A tryptophan in a proline-rich loop stands out on this target, an SCP2 domain-containing protein from the Asgard group. Beside it lie hydrophobic helices and an exposed strand edge. The binder is a 79-residue helical miniprotein. All structures and binding effects here are computed predictions, so they may be mistaken.

Target: MAEEEKTHESAMEEEKEWYEEEFPDKWWFQISWIRQKTETEPSGLMLFIDYMLDQAIITPEAVKIASLIPHRLVLIEIVHPKKKLIERLSFMISPTSVTPDIPDTEPDLIIRISYYDIAKFLLGKASFSESFFLGRGEIFGNVLALIDIADILEVAQGKKMDQAKEARPKIWPVGFP

Starting binder: HEKITPEQLKKSFNGVEIIDKGEAAAKYGRSDAIEKLKEGIKLARDIKALFEKMGEKQAAQEAQNKIEQLQKDLKEVQS

Computed backbone of the complex, before any changes:
Amino acid sequence: MAEEEKTHESAMEEEKEWYEEEFPDKWWFQISWIRQKTETEPSGLMLFIDYMLDQAIITPEAVKIASLIPHRLVLIEIVHPKKKLIERLSFMISPTSVTPDIPDTEPDLIIRISYYDIAKFLLGKASFSESFFLGRGEIFGNVLALIDIADILEVAQGKKMDQAKEARPKIWPVGFP
Amino acid sequence: HEKITPEQLKKSFNGVEIIDKGEAAAKYGRSDAIEKLKEGIKLARDIKALFEKMGEKQAAQEAQNKIEQLQKDLKEVQS
Repeated sequence: MAEEEKTHESAMEEEKEWYEEEFPDKWWFQISWIRQKTETEPSGLMLFIDYMLDQAIITPEAVKIASLIPHRLVLIEIVHPKKKLIERLSFMISPTSVTPDIPDTEPDLIIRISYYDIAKFLLGKASFSESFFLGRGEIFGNVLALIDIADILEVAQGKKMDQAKEARPKIWPVGFP
Repeated sequence: HEKITPEQLKKSFNGVEIIDKGEAAAKYGRSDAIEKLKEGIKLARDIKALFEKMGEKQAAQEAQNKIEQLQKDLKEVQS
């Protein structure tokens, strides 16, 4: 009742995009690990590279979890609502890398997600999986790859690897040596 | 690749978490290890079946390998 009335009243004022208050103009200037102080919003590629260089690659726990994860090849399609374009990245685990454009081979997983959902996660304002559970992101292929990515990124942003994940066997379980 | 629904995704995330907890219970010798490993095996089979329905052969094989690992863990705990 009260929630419906509040929602209706908000809709009457003028619908604003959910990201407009959380991501004001020049928001990336306030983020210490974002090295690209560009005139316009940094690309998803820039965010991932800066995040990985500052957080993921140098974090011992993230490196440890990455050594437990099999090779994963992921196509990430980042939807930019303000720029009205889709940015495509190839994200790889074991070894870890991010590069522009679609991969040369068929990916294990395809993720389509809003730029601002990615940014919200990288800023620690949302869990990696939240947008997908709410239906804002779309996922095709091997869910286990998504779970592996979420584990690495959350550890890299400072969340402790819980005891259950430390107990994981070496592999979930891929053919490999 | 088929699209994964939010419900299937949530089930998979929760299932993996429970499986991991069963492995942790076994590794650290917790009194509930047998029950948690049995629960984990059931969930891994459910996850395998999901991947088979989606035509995700590699993911289904990953789930099968996990089932076999959990079965070995269970046998070791019971011995």

That tryptophan is the target's Trp172. Below, Arg72 and all residues numbered above 100 belong to the target, and the rest to the binder. Each mutant is compared with the parent sequence, the best design so far.

## Ile4Trp and Val16Phe

What happens with Ile4Trp in the N-terminal loop and Val16Phe in helix 1?

Result: The mutant is far less likely to bind, by the model, and is dropped. Ile4 pairs its backbone with the target's Ile139 and touches Val143, while Val16 rests on Ile147. With both enlarged, no reliable pose emerges. Crowding is plausible, but neither swap can be singled out.

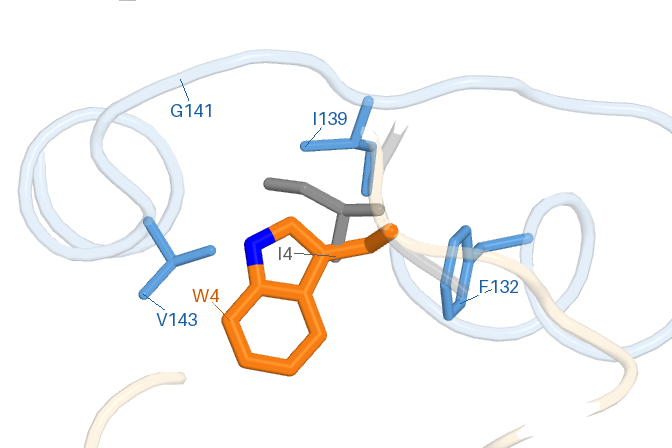
Ile4Trp near the target's Ile139, Gly141 and Val143, with the old side chain gray, the new one orange and target residues blue. Throughout, dashed lines are the polar contacts of just the one model drawn; the discussion ignores those that don't recur across predictions.

## Lys21Arg and Ala59Leu

How do Lys21Arg in helix 1 and Ala59Leu in helix 3 fare?

Result: By the model, binding is far less likely, so the parent stays. Lys21 only grazes the target's Ala164, whereas Ala59 sits against Asn142. Leucine may need too much room there, though the mutant's placement is too uncertain to tell.

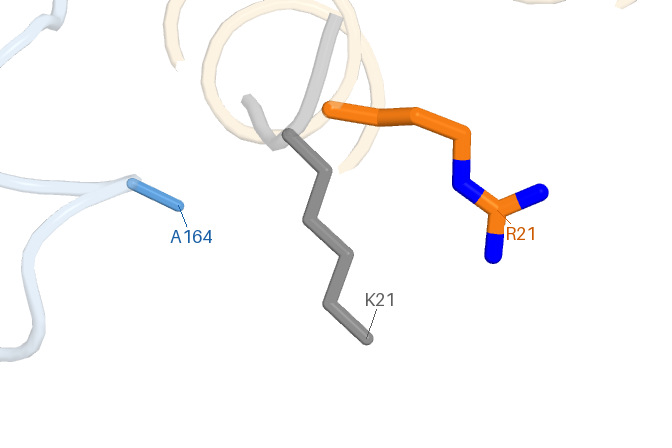
Lys21Arg near the target's Ala164, with the mutant overlaid on the parent's pose.

## Ile4His

What does Ile4His do alone in the N-terminal loop?

Result: This mutant is far less likely to bind, by the model, and is discarded. Isoleucine lies against the target's Ile139 and Val143; with histidine, no dependable complex forms. A polar ring probably suits these greasy neighbours poorly.

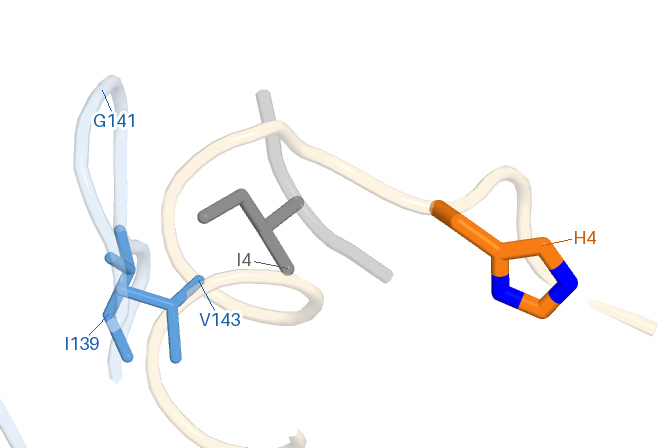
Ile4His beside the target's Ile139, Gly141 and Val143, superimposed on the parent's pose.

## Ser12Tyr, Ala24Thr and Gln58Ala

What follows from Ser12Tyr and Ala24Thr in helix 1, with Gln58Ala in helix 3?

Result: The model finds binding about as likely as before, and the parent is retained. Tyr12 touches the target's Val143 just as serine does, so the ring adds no new partner. Thr24 loses alanine's contact with Ala164, and Ala58 loses glutamine's faint one with Val174. These positions seem tolerant, unless their effects cancel.

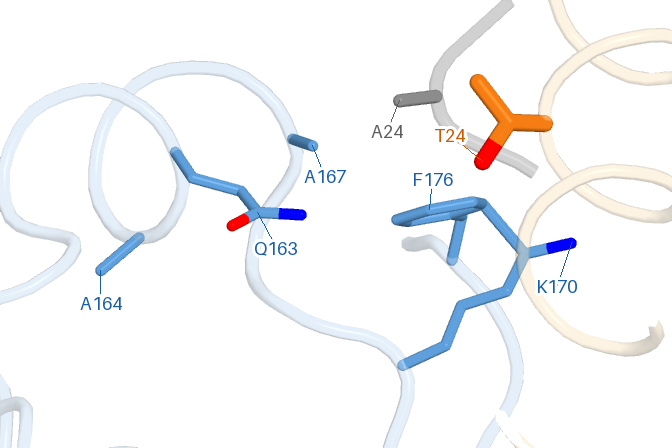
Ala24Thr with the target's Gln163, Ala164 and Ala167.

## Leu9Ile

Does Leu9Ile, early in helix 1, make a difference?

Result: The mutant is more likely to bind, by the model, and becomes the parent sequence. Isoleucine keeps leucine's contacts with the target's Phe132, Phe133 and Ile139 but gives up Val143 and Leu146. Elsewhere, binder Pro6 reaches Gly135 and Phe51 reaches Asn142. Branching nearer the backbone may let the binder settle better while keeping this patch hydrophobic.

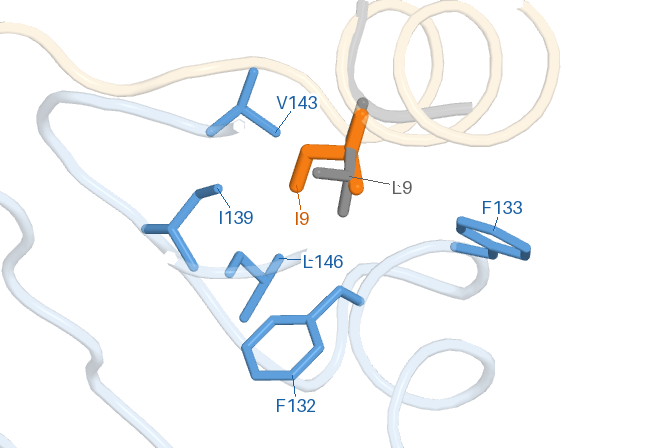
Leu9Ile among the target's Phe132, Phe133, Ile139, Val143 and Leu146.

## Ile19Thr and Glu56Gln

What about Ile19Thr in helix 1 with Glu56Gln in the loop before helix 3?

Result: Binding becomes far less likely, by the model, and neither swap is kept. In this parent, Ile19 has no stable target contact and Glu56 lies against Gly141. The mutant loses a hydrophobic side chain and a negative charge, and has no trustworthy pose. These sparse contacts do not explain the drop.

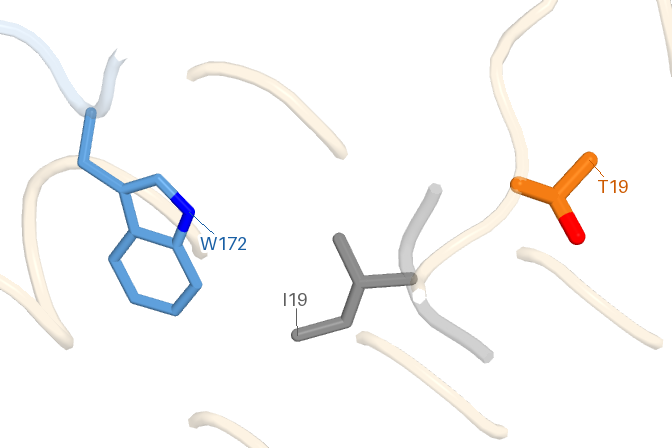
Ile19Thr near the target's Trp172, with the mutant laid onto the parent's pose.

## Glu2Lys

How does the charge reversal Glu2Lys play out in the N-terminal loop?

Result: By the model, this mutant is less likely to bind, so the parent stands. Lysine keeps glutamate's backbone hydrogen bond to the target's Gly141, but the binder adopts a different pose. The local contact does not account for the loss.

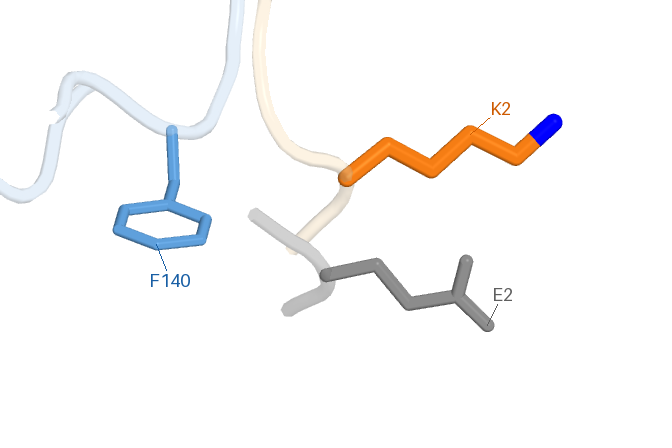
Glu2Lys beside the target's Phe140.

## Glu2Lys and Glu23Tyr

What if Glu2Lys is paired with Glu23Tyr in helix 1?

Result: The pair is more likely to bind, by the model, and both swaps enter the parent sequence. Glu23 has no lasting contact in the old parent, whereas tyrosine lies against the target's Ala167 and Pro169. Lys2 loses the Gly141 hydrogen bond and only brushes that region. Binder Asp20 gains Arg168, while Ile47 and Ala63 leave Trp172 and Glu62 leaves Val174.

Since Glu2Lys alone is unfavorable, the gain points to Tyr23. Aromatic rings often sit well on proline, which may be the reason.

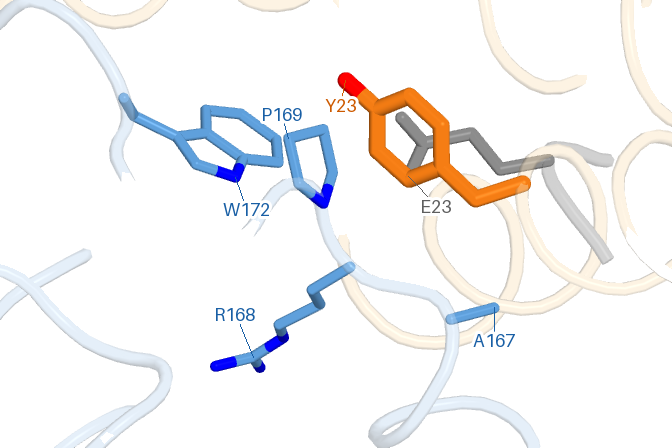
Glu23Tyr with the target's Ala167, Arg168, Pro169 and Trp172.

## Ile9Pro, Val16Ser and Ile47Met

What comes of Ile9Pro and Val16Ser in helix 1, plus Ile47Met in helix 2?

Result: The model rates binding far less likely, and all three are left behind. Ile9 covers the target's Phe132, Phe133 and Ile139, Val16 meets Ile147, and Ile47 skims Leu144. No credible pose remains. Proline can disrupt a helix and serine offers little hydrophobic surface, so either could contribute.

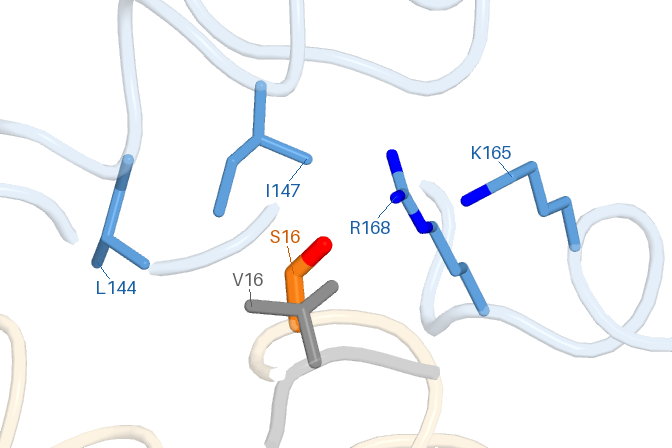
Val16Ser near the target's Leu144 and Ile147, overlaid on the parent's pose.

## His1Ser, Lys21Val and Phe51Lys

How does the binder take His1Ser at its tip, Lys21Val in helix 1 and Phe51Lys in helix 2?

Result: It is far less likely to bind, by the model, and the parent is unchanged. His1 hydrogen-bonds to the backbone of the target's Pro107 and touches Ile110, Phe140 and Gly141. Phe51 covers Asn142, Val143 and Leu144, while Lys21 hardly reaches Ala164. The mutant cannot be placed reliably. Losing histidine's ring or putting charge against hydrophobic residues could each be costly.

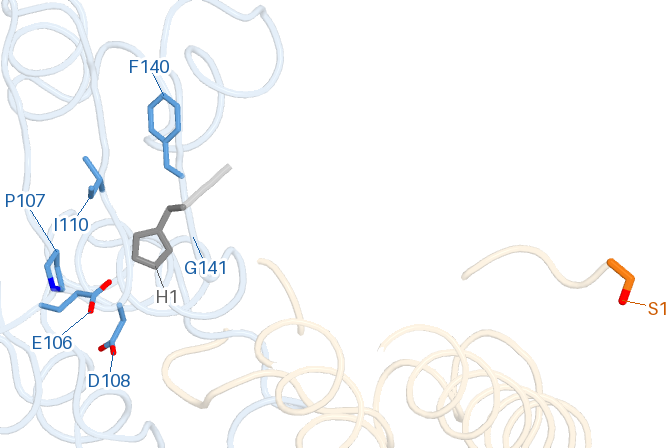
His1Ser near the target's Pro107, Ile110, Phe140 and Gly141, superimposed on the parent's pose.

## His1Ser, Ile4Val and Ser12Arg

What happens when His1Ser joins Ile4Val in the same loop and Ser12Arg in helix 1?

Result: By the model, this combination is far less likely to bind and is set aside. It shrinks two side chains lying along the target's Ile139 to Gly141 stretch, and brings a charge to the position facing Val143. The pose becomes uncertain. His1Ser is again a suspect, but is not tested alone.

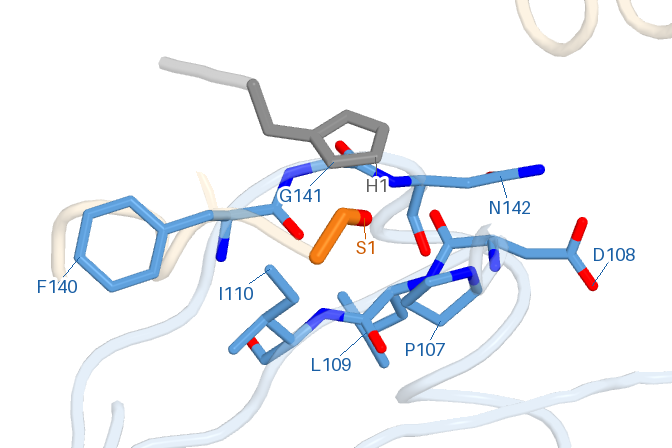
His1Ser with the target's Pro107, Phe140 and Gly141, laid onto the parent's pose.

## Ile4Trp, Asn65Leu and Gln69Arg

How does Ile4Trp in the N-terminal loop fare with Asn65Leu and Gln69Arg in helix 3?

Result: The mutant is more likely to bind, by the model, and becomes the parent sequence. Trp4 keeps isoleucine's backbone pairing and packing with the target's Ile139, adds Phe140 and Val143, and hydrogen-bonds to the Gly141 backbone. Where Asn65 has no firm contact, leucine meets Trp172 and Phe176. Arg69 retains glutamine's Pro169 contact and adds Ile171. Binder Tyr28 replaces Tyr23 on Ala167, and Gln58 reaches Pro177.

Broader nonpolar contact probably helps, although the credit cannot be divided. Trp4 evidently can fit, so its earlier showing may reflect Val16Phe or the different parent.

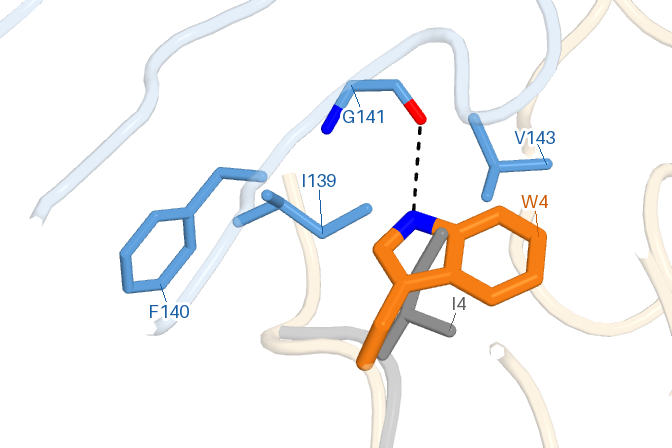
Ile4Trp against the target's Ile139, Phe140, Gly141 and Val143.

## Pro6Met and Val16Glu

What do Pro6Met and Val16Glu do in helix 1?

Result: Binding is less likely, by the model, so both are dropped. Met6 touches the target's Phe133 as proline does. Glu16 keeps valine's Ile147 contact and adds Leu144, but a carboxylate between hydrophobic residues may be costly. Binder Ile9 also loses Phe132, and Tyr28 loses Ala167.

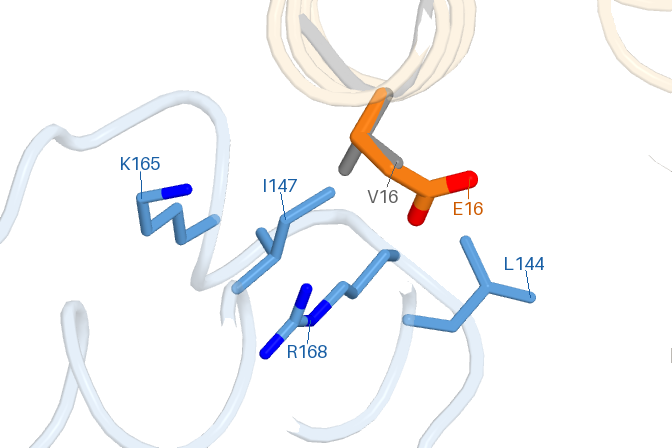
Val16Glu beside the target's Leu144 and Ile147.

## Lys3Arg

Does Lys3Arg in the N-terminal loop matter?

Result: The mutant is about equally likely to bind, by the model, and lysine stays. Both side chains touch the target's Phe140 and form a salt bridge with Glu138. Arginine also approaches the like-charged Arg112, which may offset any benefit.

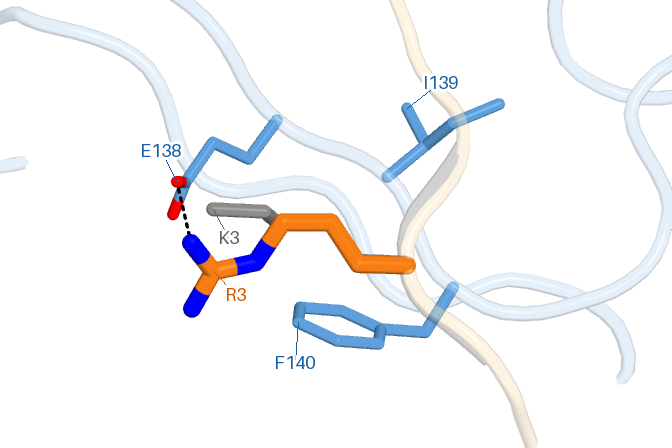
Lys3Arg with the target's Glu138, Ile139 and Phe140.

## Ala59Ile and Glu62Val

What is the effect of Ala59Ile and Glu62Val in helix 3?

Result: The model makes this mutant far less likely to bind, and it is not kept. Ala59 touches the target's Asn142. Glu62 forms a salt bridge with Arg72, hydrogen-bonds to Asn142 and lies against Leu144, Trp172 and Phe176. Neither replacement holds a steady contact. The pose shifts, and binder Tyr28, Leu65 and Arg69 lose Ala167, Phe176 and Ile171, respectively. Valine cannot supply glutamate's polar bonds, though bulk at position 59 may also contribute.

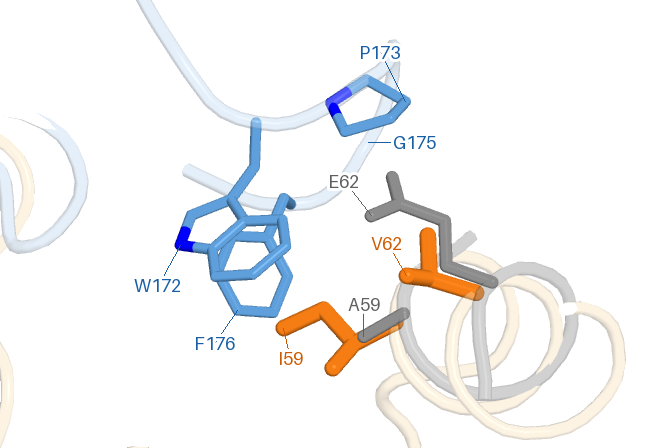
Glu62Val and Ala59Ile near the target's Trp172, Pro173 and Phe176, with the parent binder laid onto the new pose.

## What this target wants

The best design carries Glu2Lys, Ile4Trp, Leu9Ile, Glu23Tyr, Asn65Leu and Gln69Arg. By the model, it is far more likely to bind than the start, and its interface is predicted with confidence.

Final binder: HKKWTPEQIKKSFNGVEIIDKGYAAAKYGRSDAIEKLKEGIKLARDIKALFEKMGEKQAAQEAQLKIERLQKDLKEVQS

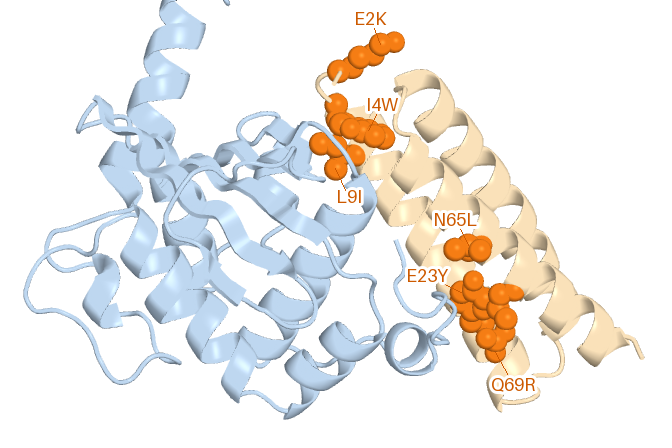
The final complex, with the target pale blue, the binder pale orange and side chains that differ from the start as orange spheres.

Along the target's strand edge, the predictions favor a positive side chain at binder position 3 for Glu138 and a largely nonpolar one at 4, with its backbone paired to Ile139. Against the hydrophobic helices they favor isoleucine at 9 and retain Val16, Phe51 and the unvaried Phe13, which spans Phe133, Leu146 and Ile147.

Around Trp172, the favored combination is tyrosine at 23 on Pro169, glutamate at 62 for Arg72 and Asn142, leucine at 65 on the aromatic rings, and arginine at 69 reaching Ile171.

The predictions argue most directly against histidine at 4. On evidence from combined swaps, they also discourage proline at 9, serine at 1, charge at 16 or 51, a much larger or polar residue at 16, bulk at 59 and removing the acid at 62.